The target is a lasso peptide biosynthesis PqqD family chaperone from Paenibacillaceae, possibly one domain of it, and the binder is a nanobody; residues are numbered sequentially along each chain as shown.

Target: MSHSLEFPNRLFTQADGNLVSDMNGEKVMLSIQSGKYYNLGEIGGRIWELIASPLSVGQITDILVNEYEVDPAECSQEVERFIQALSKEQLVRSMDALPE

Starting nanobody: QVQLVESGGGLVQAGGSLRLSCAASGSLLFMSSLGWYRQAPGKQRELVAVIISRRRINYADSVEGRSTISSDNAKNTVYLQLSSLKPEDTAVYYCNAVRPPFSSDDEPEDYWGQGTQVTVSS

A model of the two together, with the target as the first chain:
Amino acid sequence: MSHSLEFPNRLFTQADGNLVSDMNGEKVMLSIQSGKYYNLGEIGGRIWELIASPLSVGQITDILVNEYEVDPAECSQEVERFIQALSKEQLVRSMDALPE
Amino acid sequence: QVQLVESGGGLVQAGGSLRLSCAASGSLLFMSSLGWYRQAPGKQRELVAVIISRRRINYADSVEGRSTISSDNAKNTVYLQLSSLKPEDTAVYYCNAVRPPFSSDDEPEDYWGQGTQVTVSS
């Protein structure tokens, strides 16, 4: 697994060019460029909604822990895994948070 | 990789109750389904109960009204409460979790425990 420190100051937000459908609280995404489908599910769909504005893995994790009452360390690992999967498929844009 | 370990099986009198537990070695947060299956000697494995997308619950007809599936996110544990047990409920009970494929190029990840024996005496 990637270390959580790989994302300490990095923010992630939605990349353009994707169509998203909400199906009973779960999301499926189609990349217009690649024609690939992505199963975001309920939790991944929620992450997708949250990163409509740039957020770090830590910020996403804090929101999900509160919303789903899950263990923070395990949640953080799953958020990292999901964000890395999105990044590998170029579905998110990343940027560094400003210092301070 | 998630490992699943069932517990709570054993010998019980007909009409009794059992609570089965399935502990996961990692997070169940992204699983598309969490379920219990059973296999009696000489029979095929059959669904008992499943939670789909953390919201929808389906029960097999043979246990509907006598079973309750639930999960505890903080403990990464899935439960099956069985009541009004009958000799025909005798089986090895298996916990199952499924992680859906991330993209159309991926395969689902299917996790199974080793099972716990439930024996119901008349």
């Amino acid at each position: 697994m990637s270390h959580s420190l790989e994302f300490p100051n990095r923010l992630f937000t939605q990349a353009d060019g994707n169509l998203v459908s909400d199906m009973n609280g779960e999301k499926v995404m189609l990349s217009i460029q690649s024609g690939k489908y992505y199963n975001l599910g309920e939790i991944g769909g929620r992450i997708w909604e949250l990163i409509a504005s740039p957020l770090s893995v830590g910020q996403i994790t804090d929101i999900l822990v509160n919303e789903y009452e899950v263990d923070p360390a395990e949640c953080s690992q799953e958020v990292e895994r999901f964000i890395q999967a999105l990044s590998k498929e170029q579905l998110v844009r990343s940027m560094d948070a400003l210092p301070e | 990789q998630v490992q699943l370990v069932e517990s709570g099986g054993g010998l019980v009198q007909a009409g009794g109750s059992l609570r089965l537990s399935c502990a996961a070695s990692g997070s169940l947060l992204f699983m598309s389904s969490l379920g219990w299956y059973r296999q009696a000697p000489g029979k095929q494995r059959e669904l008992v109960a499943v939670i789909i997308s953390r919201r929808r619950i389906n029960y097999a007809d043979s246990v509907e009204g006598r079973s309750t599936i639930s999960s505890d996110n903080a403990k990464n544990t899935v439960y099956l409460q069985l009541s009004s047990l009958k000799p025909e409920d005798t089986a090895v009970y298996y916990c199952n979790a499924v992680r859906p494929p991330f993209s159309s190029d991926d395969e689902p990840e299917d996790y199974w425990g080793q099972g716990t024996q439930v024996t119901v005496s008349s």

Every structure and every binding effect described here is the output of a computation, not of an experiment.

## Design 1: S103I

The starting nanobody is the first incumbent. Its Ser103, in CDR3, packs against the target's Tyr38, which lies on a strand. The replacement S103I swaps a small polar side chain for a larger, nonpolar one. Does the modelled interaction get stronger or weaker?

Prediction: it gets stronger, and this design becomes the incumbent. Ile103 still packs on Tyr38 and now reaches the target's Glu89 too. This comes despite losses elsewhere: the binder's Asp105 gives up its salt bridge with Lys36, and Arg54 no longer packs on Ile43. The likely reason is that a larger nonpolar side chain suits the aromatic face of Tyr38 better than serine does.

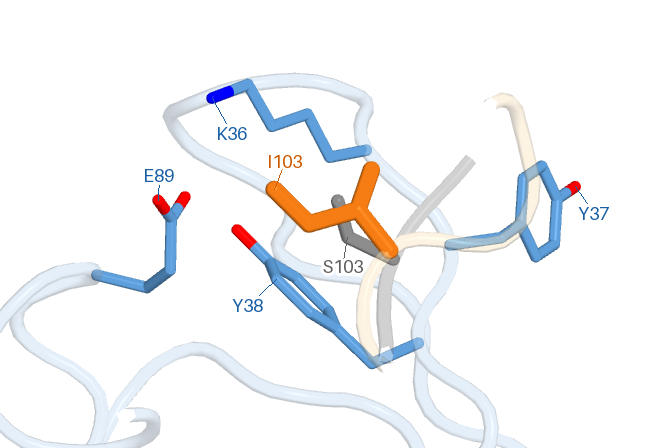
Close-up of S103I, with the old side chain in gray, the new one in orange and the target's Lys36, Tyr37, Tyr38 and Glu89 in blue. Each close-up shows one of several predicted models, with close polar atoms joined by dashes; the discussion ignores those that don't recur across predictions.

## Design 2: F30L

Phe30, in the binder's CDR1, packs on the target's Ile43, Ile47, Glu78 and Phe82. F30L keeps the side chain nonpolar but makes it smaller and removes the ring. How does the design rank against the incumbent?

Prediction: it ranks worse, and the incumbent stays. Leu30 holds on to Ile43 and Glu78 but loses Ile47 and Phe82. Nearby, the binder's Arg99 also stops packing on Arg81. The smaller side chain probably leaves part of this nonpolar surface uncovered.

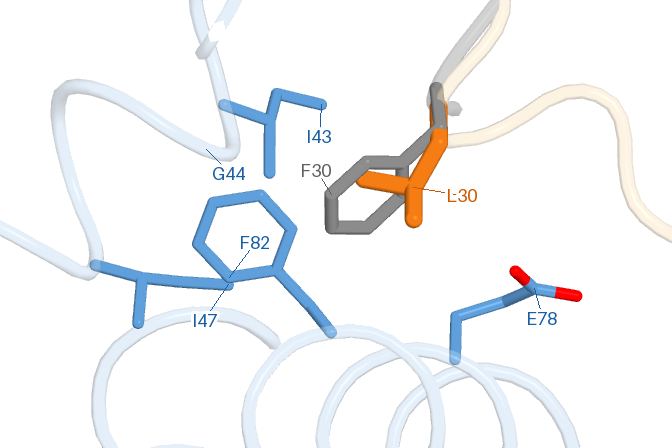
Close-up of F30L, with the target's Ile43, Gly44, Ile47, Glu78 and Phe82.

## Design 3: G26N, R55I, F102L

Three replacements arrive together. In CDR1, Gly26 makes only slight contact with the target's Glu74. In CDR2, Arg55 forms a salt bridge with Glu42. In CDR3, Phe102 packs on Tyr38, Phe82, Ala85, Leu86 and Glu89, while its backbone hydrogen-bonds with the backbone of Asn39. Does the trio score above the incumbent or below it?

Prediction: neither; it scores about level, and the incumbent is kept. Asn26 gains a hydrogen bond to Glu78, Ile55 finds no steady partner, and Leu102 keeps its backbone pairing and its packing on Tyr38, Ala85 and Leu86. Isoleucine has no charge to offer Glu42, so a gain and a loss may be offsetting each other, but the three effects cannot be separated.

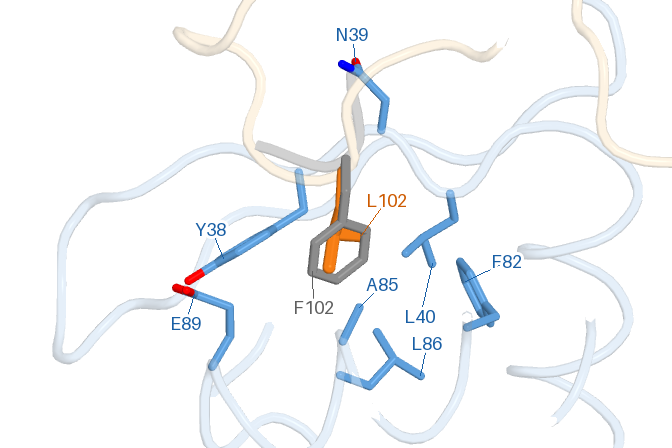
Close-up of F102L, with the target's Tyr38, Asn39, Leu40, Phe82, Ala85, Leu86 and Glu89.

## Design 4: S27I, F102L, S104R

F102L returns in different company. Ser27, in CDR1, packs on the target's Glu78. Ser104, in CDR3, shares a backbone-to-backbone hydrogen bond with Tyr37, and its side chain also hydrogen-bonds to that residue's backbone and to Asn39. Phe102 has the contacts described in design 3. What happens to predicted affinity when all three change?

Prediction: it increases, and this design is the new incumbent. Ile27 lies only lightly against Glu74 and Glu78. Leu102 keeps all its former partners except Glu89. Arg104 retains the backbone pairing and its packing on Tyr37, but loses the side-chain hydrogen bonds. Elsewhere in CDR1, Leu28 begins to pack on Glu74 and Cys75. These contacts do not clearly account for the gain, and no single replacement can claim it.

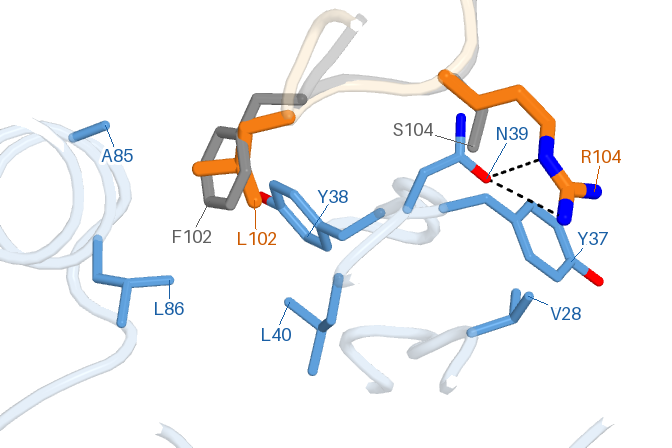
Close-up of F102L and S104R, with the target's Val28, Tyr37, Tyr38, Asn39, Leu40, Ala85 and Leu86.

## Design 5: R99G

Arg99, in CDR3, forms a salt bridge with the target's Glu78 and packs on Arg81, although that neighbor carries the same positive charge. R99G removes the whole side chain. Is the complex predicted to be stabilized or destabilized?

Prediction: it is strongly destabilized, and the incumbent stays. The model no longer settles on a trustworthy arrangement, so there are no new contacts to interpret. Glycine cannot supply the positive charge that Glu78 pairs with, which is the probable cause.

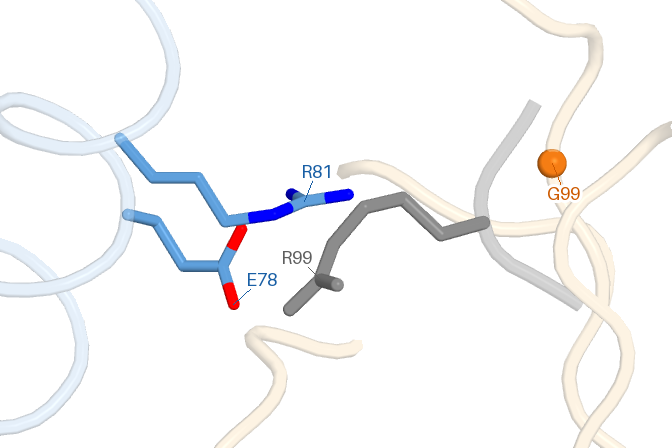
Close-up of R99G, with the target's Glu78 and Arg81.

## Design 6: R104M

In the incumbent, Arg104 pairs backbone to backbone with the target's Tyr37 and packs on it. R104M trades a charged side chain for a nonpolar one. Which way does the ranking move?

Prediction: hardly at all, so the incumbent remains. Met104 keeps the backbone pairing and packs more widely, on Val28, Tyr37, Tyr38 and Asn39. In CDR2, Arg55 gains a salt bridge with Glu26 while Ser53 loses its hydrogen bond to that same residue. The retained backbone pairing may matter more here than the side chain does.

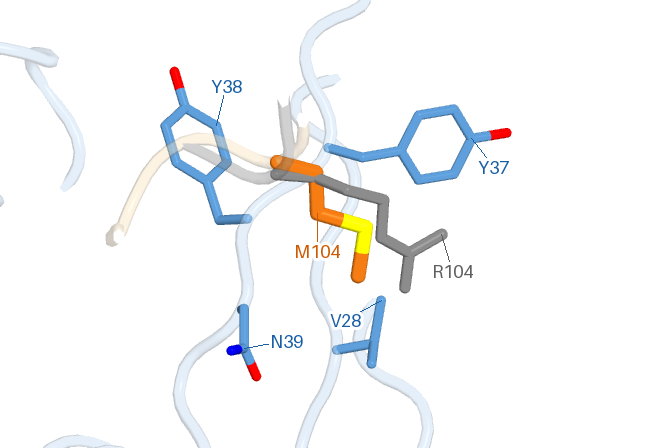
Close-up of R104M, with the target's Val28, Tyr37, Tyr38 and Asn39.

## Design 7: M31F, S53D, R55S

Met31, in CDR1, packs on the target's Ile43 and Glu78. In CDR2, Ser53 hydrogen-bonds to Glu26, while Arg55 forms a salt bridge with Glu42 and a side-chain hydrogen bond to the backbone of Asn24. With all three replaced, does the modelled interaction strengthen or weaken?

Prediction: it weakens, and the incumbent holds. Phe31 packs on Ile43 and Tyr68, Asp53 sits near the like charge of Glu26, and Ser55 has no steady contact. The binder also loses a backbone pairing between Ala74 and Glu69. Adding a negative charge and removing a positive one beside acidic residues probably hurts, though the share of each replacement is unknown.

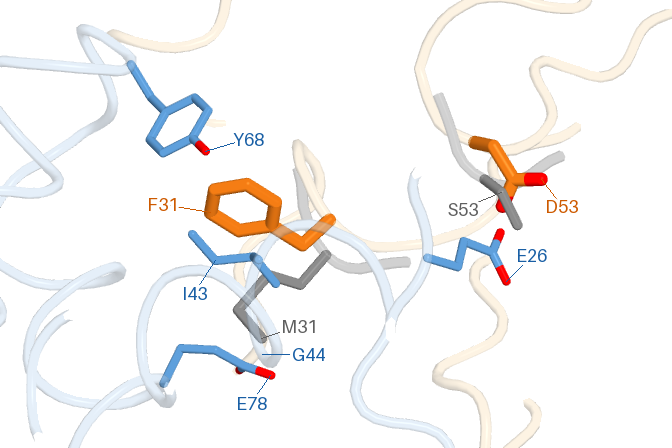
Close-up of M31F and S53D, with the target's Glu26, Ile43, Gly44, Tyr68 and Glu78.

## Design 8: P101K

Pro101, in CDR3, makes only slight contact with the target's Asn39. P101K puts a long, positively charged side chain there. Does so lightly engaged a position affect the ranking?

Prediction: yes, the design ranks far worse, and the incumbent stays. Yet Lys101 touches Asn39 as lightly as proline did. Ser53 loses its hydrogen bond to Glu26, while Ile27 gains a backbone hydrogen bond to Glu74. These contacts do not explain so large a drop. Proline is more rigid than lysine, so the loop's own shape may be involved.

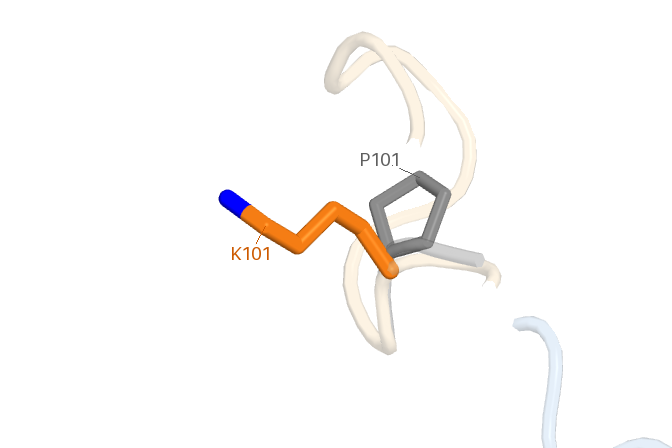
Close-up of P101K, where no target residue is close enough to be drawn.

## Design 9: I27Y, F30L, R99Y

In the incumbent, Ile27 touches Glu74 and Glu78 lightly, and Phe30 now packs on Ile43, Tyr68 and Val70. Arg99 keeps its salt bridge with Glu78 and its packing on Arg81. How does the triple replacement compare?

Prediction: it scores far below the incumbent, which is retained. Tyr27 makes a backbone hydrogen bond to Glu74, Leu30 keeps Ile43 and Tyr68, and Tyr99 packs on Arg81 without reaching a salt bridge. Tyrosine lacks arginine's positive charge, so losing the pairing with Glu78 is a plausible cause, but this design does not isolate it.

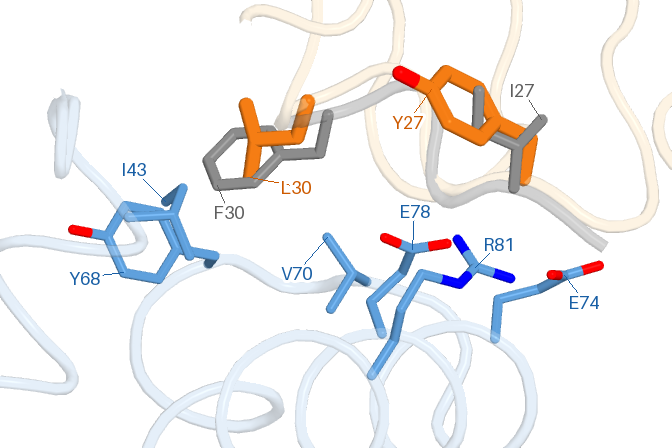
Close-up of F30L and I27Y, with the target's Ile43, Tyr68, Val70, Glu74, Glu78 and Arg81.

## Design 10: F30E

Phe30 packs on the target's Ile43, Tyr68 and Val70. F30E places a negative charge among these largely nonpolar neighbors. Is the complex predicted to suffer?

Prediction: it is essentially unchanged, and the incumbent stays. Glu30 still packs on Ile43 and Val70 but leaves Tyr68, which Arg54 now packs on instead. Ser53 loses its hydrogen bond to Glu26. Arg54 taking over at Tyr68 may offset part of the loss; the contacts do not settle it.

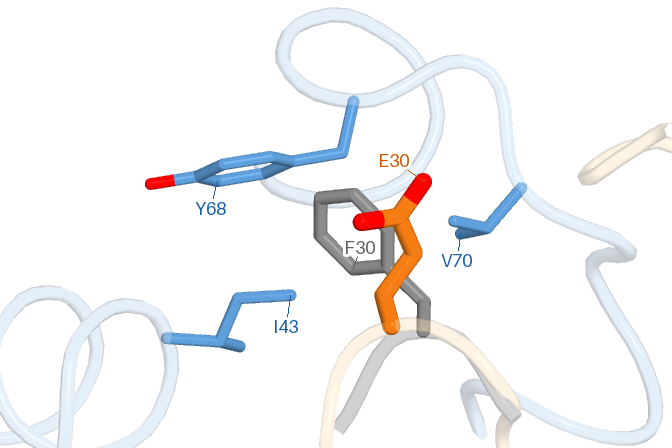
Close-up of F30E, with the target's Ile43, Tyr68 and Val70.

## Design 11: R54Y, R99Q, I103K

Arg54, in CDR2, forms a salt bridge with the target's Glu42. Arg99 pairs with Glu78 and packs on Arg81, and Ile103 packs on Tyr38 and Glu89. What becomes of predicted affinity when all three are replaced?

Prediction: it decreases sharply, so the incumbent stands. Tyr54 only grazes Glu42 and Ile43, and Gln99 keeps a hydrogen bond to Glu78. Lys103 forms a salt bridge with Glu89 but also lies near the like charge of Lys36. Two salt bridges to acidic residues are lost for one gained, which may explain the fall, with the blame shared among the three.

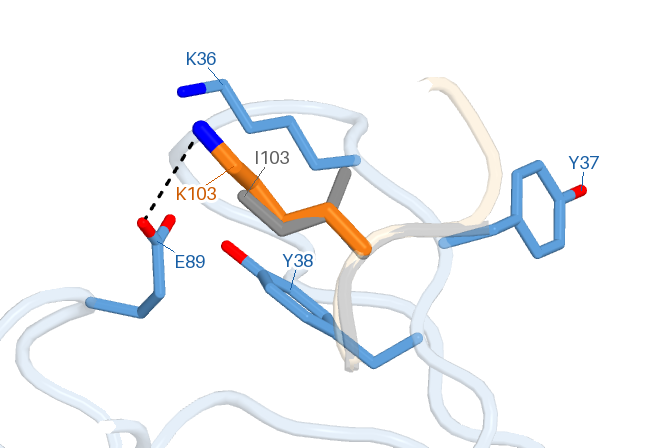
Close-up of I103K, with the target's Lys36, Tyr37, Tyr38 and Glu89.

## Design 12: F30L

This replacement is now tried alone on the current incumbent, where Phe30 packs on Ile43, Tyr68 and Val70 rather than on the partners it had in design 2. Does leucine rank better or worse here?

Prediction: better, and this design becomes the incumbent. Leu30 keeps all three partners. Arg54 gains packing on Tyr68, and Ser53 loses its hydrogen bond to Glu26. The same two side effects accompany F30E, which brings no gain, so they are a weak explanation. What can be said is that the smaller side chain gives up no contact in this setting.

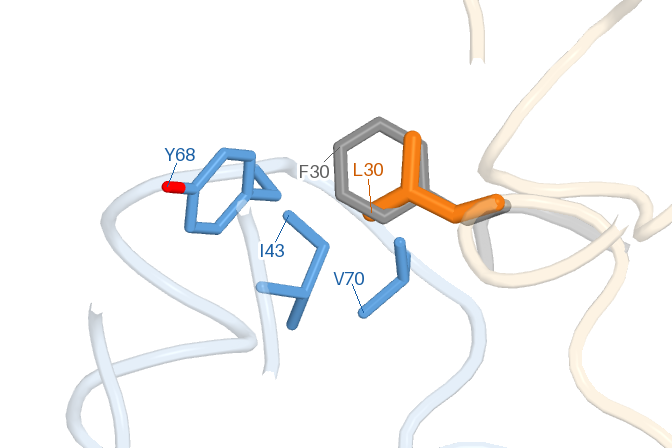
Close-up of F30L, with the target's Ile43, Tyr68 and Val70.

## Design 13: L30F, L102F, R104S

Here three positions return to their starting residues. Leu30 packs on Ile43, Tyr68 and Val70; Leu102 packs on Tyr38, Phe82, Ala85 and Leu86 and pairs with the backbone of Asn39; Arg104 packs on Tyr37 and pairs with its backbone. Does the reversal score above or below the incumbent?

Prediction: far below, and the incumbent is kept. Phe30 and Phe102 recover the same partners as the leucines, and Ser104 even adds side-chain hydrogen bonds to the backbone of Tyr37 and to Asn39. The only listed loss is Arg54's packing on Tyr68. The contacts do not explain the size of the drop, and the three replacements cannot be told apart.

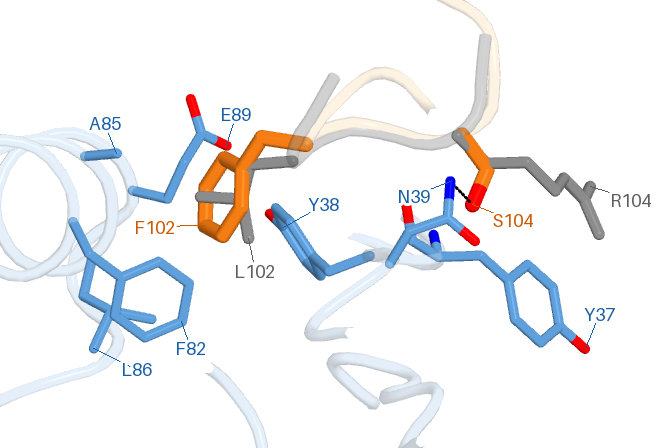
Close-up of L102F and R104S, with the target's Tyr37, Tyr38, Asn39, Phe82, Ala85, Leu86 and Glu89.

## Design 14: R99Q

Arg99 still forms its salt bridge with Glu78 and packs on Arg81. R99Q, now on its own, keeps a polar side chain but drops the charge. Is a hydrogen bond enough?

Prediction: no, the design ranks far worse, and the incumbent stays. Gln99 does hydrogen-bond to Glu78, but its packing on Arg81 is gone, and the binder's Glu109 loses its own salt bridge with Arg81. A neutral side chain is probably a poor substitute for a positive one facing Glu78.

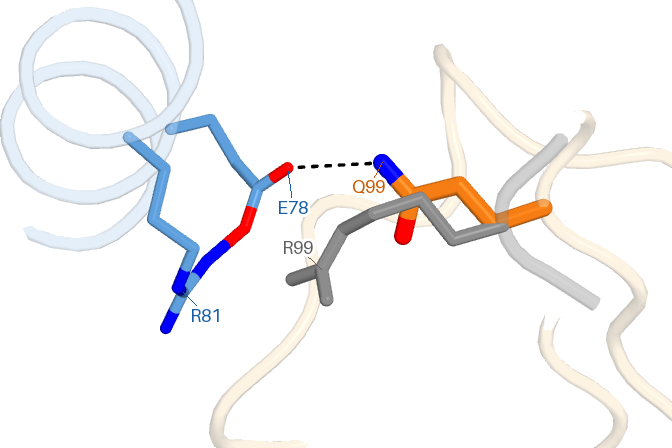
Close-up of R99Q, with the target's Glu78 and Arg81.

## Design 15: R104S

Arg104 packs on Tyr37 and pairs with it backbone to backbone. R104S, this time alone, shortens the side chain and removes its charge. Does the modelled interaction change?

Prediction: not noticeably, and the incumbent remains. Ser104 keeps the backbone pairing and adds side-chain hydrogen bonds to the backbone of Tyr37 and to Asn39. Arginine, methionine and serine all preserve that pairing, which may be why they rank so similarly.

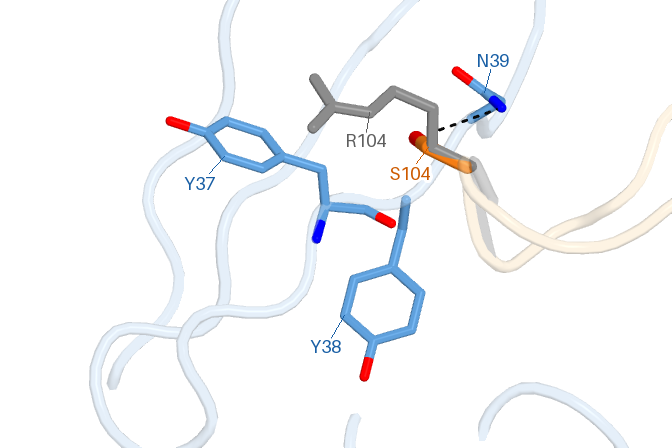
Close-up of R104S, with the target's Tyr37, Tyr38 and Asn39.

## Design 16: L102Y

Leu102 packs on Tyr38, Phe82, Ala85 and Leu86, with its backbone paired to that of Asn39. L102Y brings in a larger aromatic side chain carrying a hydroxyl group. Does this stabilize the predicted complex?

Prediction: it strongly destabilizes it, and the incumbent stays. Tyr102 keeps the backbone pairing but packs only on Asn39, abandoning all four of leucine's partners. Its greater size and polar hydroxyl probably suit this mostly nonpolar patch poorly.

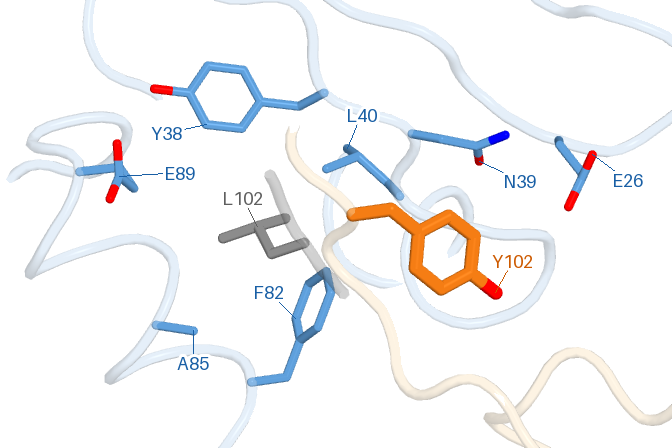
Close-up of L102Y, with the target's Glu26, Tyr38, Asn39, Leu40, Phe82, Ala85 and Glu89.

## The overall best

Design 12 finishes as the best. It carries S27I, F30L, F102L, S103I and S104R, and ranks far better than the starting nanobody.

Best nanobody: QVQLVESGGGLVQAGGSLRLSCAASGILLLMSSLGWYRQAPGKQRELVAVIISRRRINYADSVEGRSTISSDNAKNTVYLQLSSLKPEDTAVYYCNAVRPPLIRDDEPEDYWGQGTQVTVSS

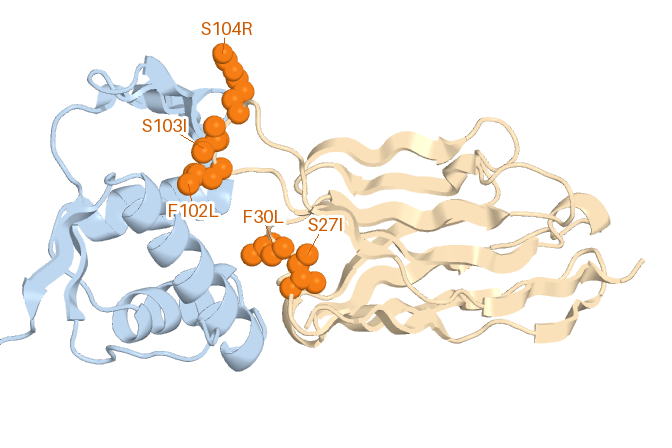
The whole final complex, with the target in pale blue, the binder in pale orange and the side chains that differ from the start as orange spheres.

## What this target wants from a binder

The predictions favor, above all, an arginine at binder position 99, facing Glu78 and Arg81. Glycine and glutamine each fail badly there alone, and tyrosine and glutamine also appear in combinations that fall far.

Position 102 calls for a nonpolar side chain against Tyr38, Phe82, Ala85 and Leu86. Leucine serves well in the best design, and tyrosine is to be avoided. Whether leucine truly beats phenylalanine is unresolved, since those two are only exchanged alongside other replacements. At 103, isoleucine is favored over serine against Tyr38; lysine is doubtful, having been tried only in a failing combination.

Position 104 tolerates arginine, methionine or serine, provided the backbone pairing with Tyr37 survives. Proline at 101 is worth keeping, even though its contacts do not show why.

At position 30, context decides: leucine ranks worse than phenylalanine when it loses nonpolar partners, and better when it keeps them. Around Glu26 and Glu42, positive side chains at 54 and 55 look sensible and added negative charge looks risky, but the evidence comes only from combined replacements, one of which loses Arg55 and still ranks level.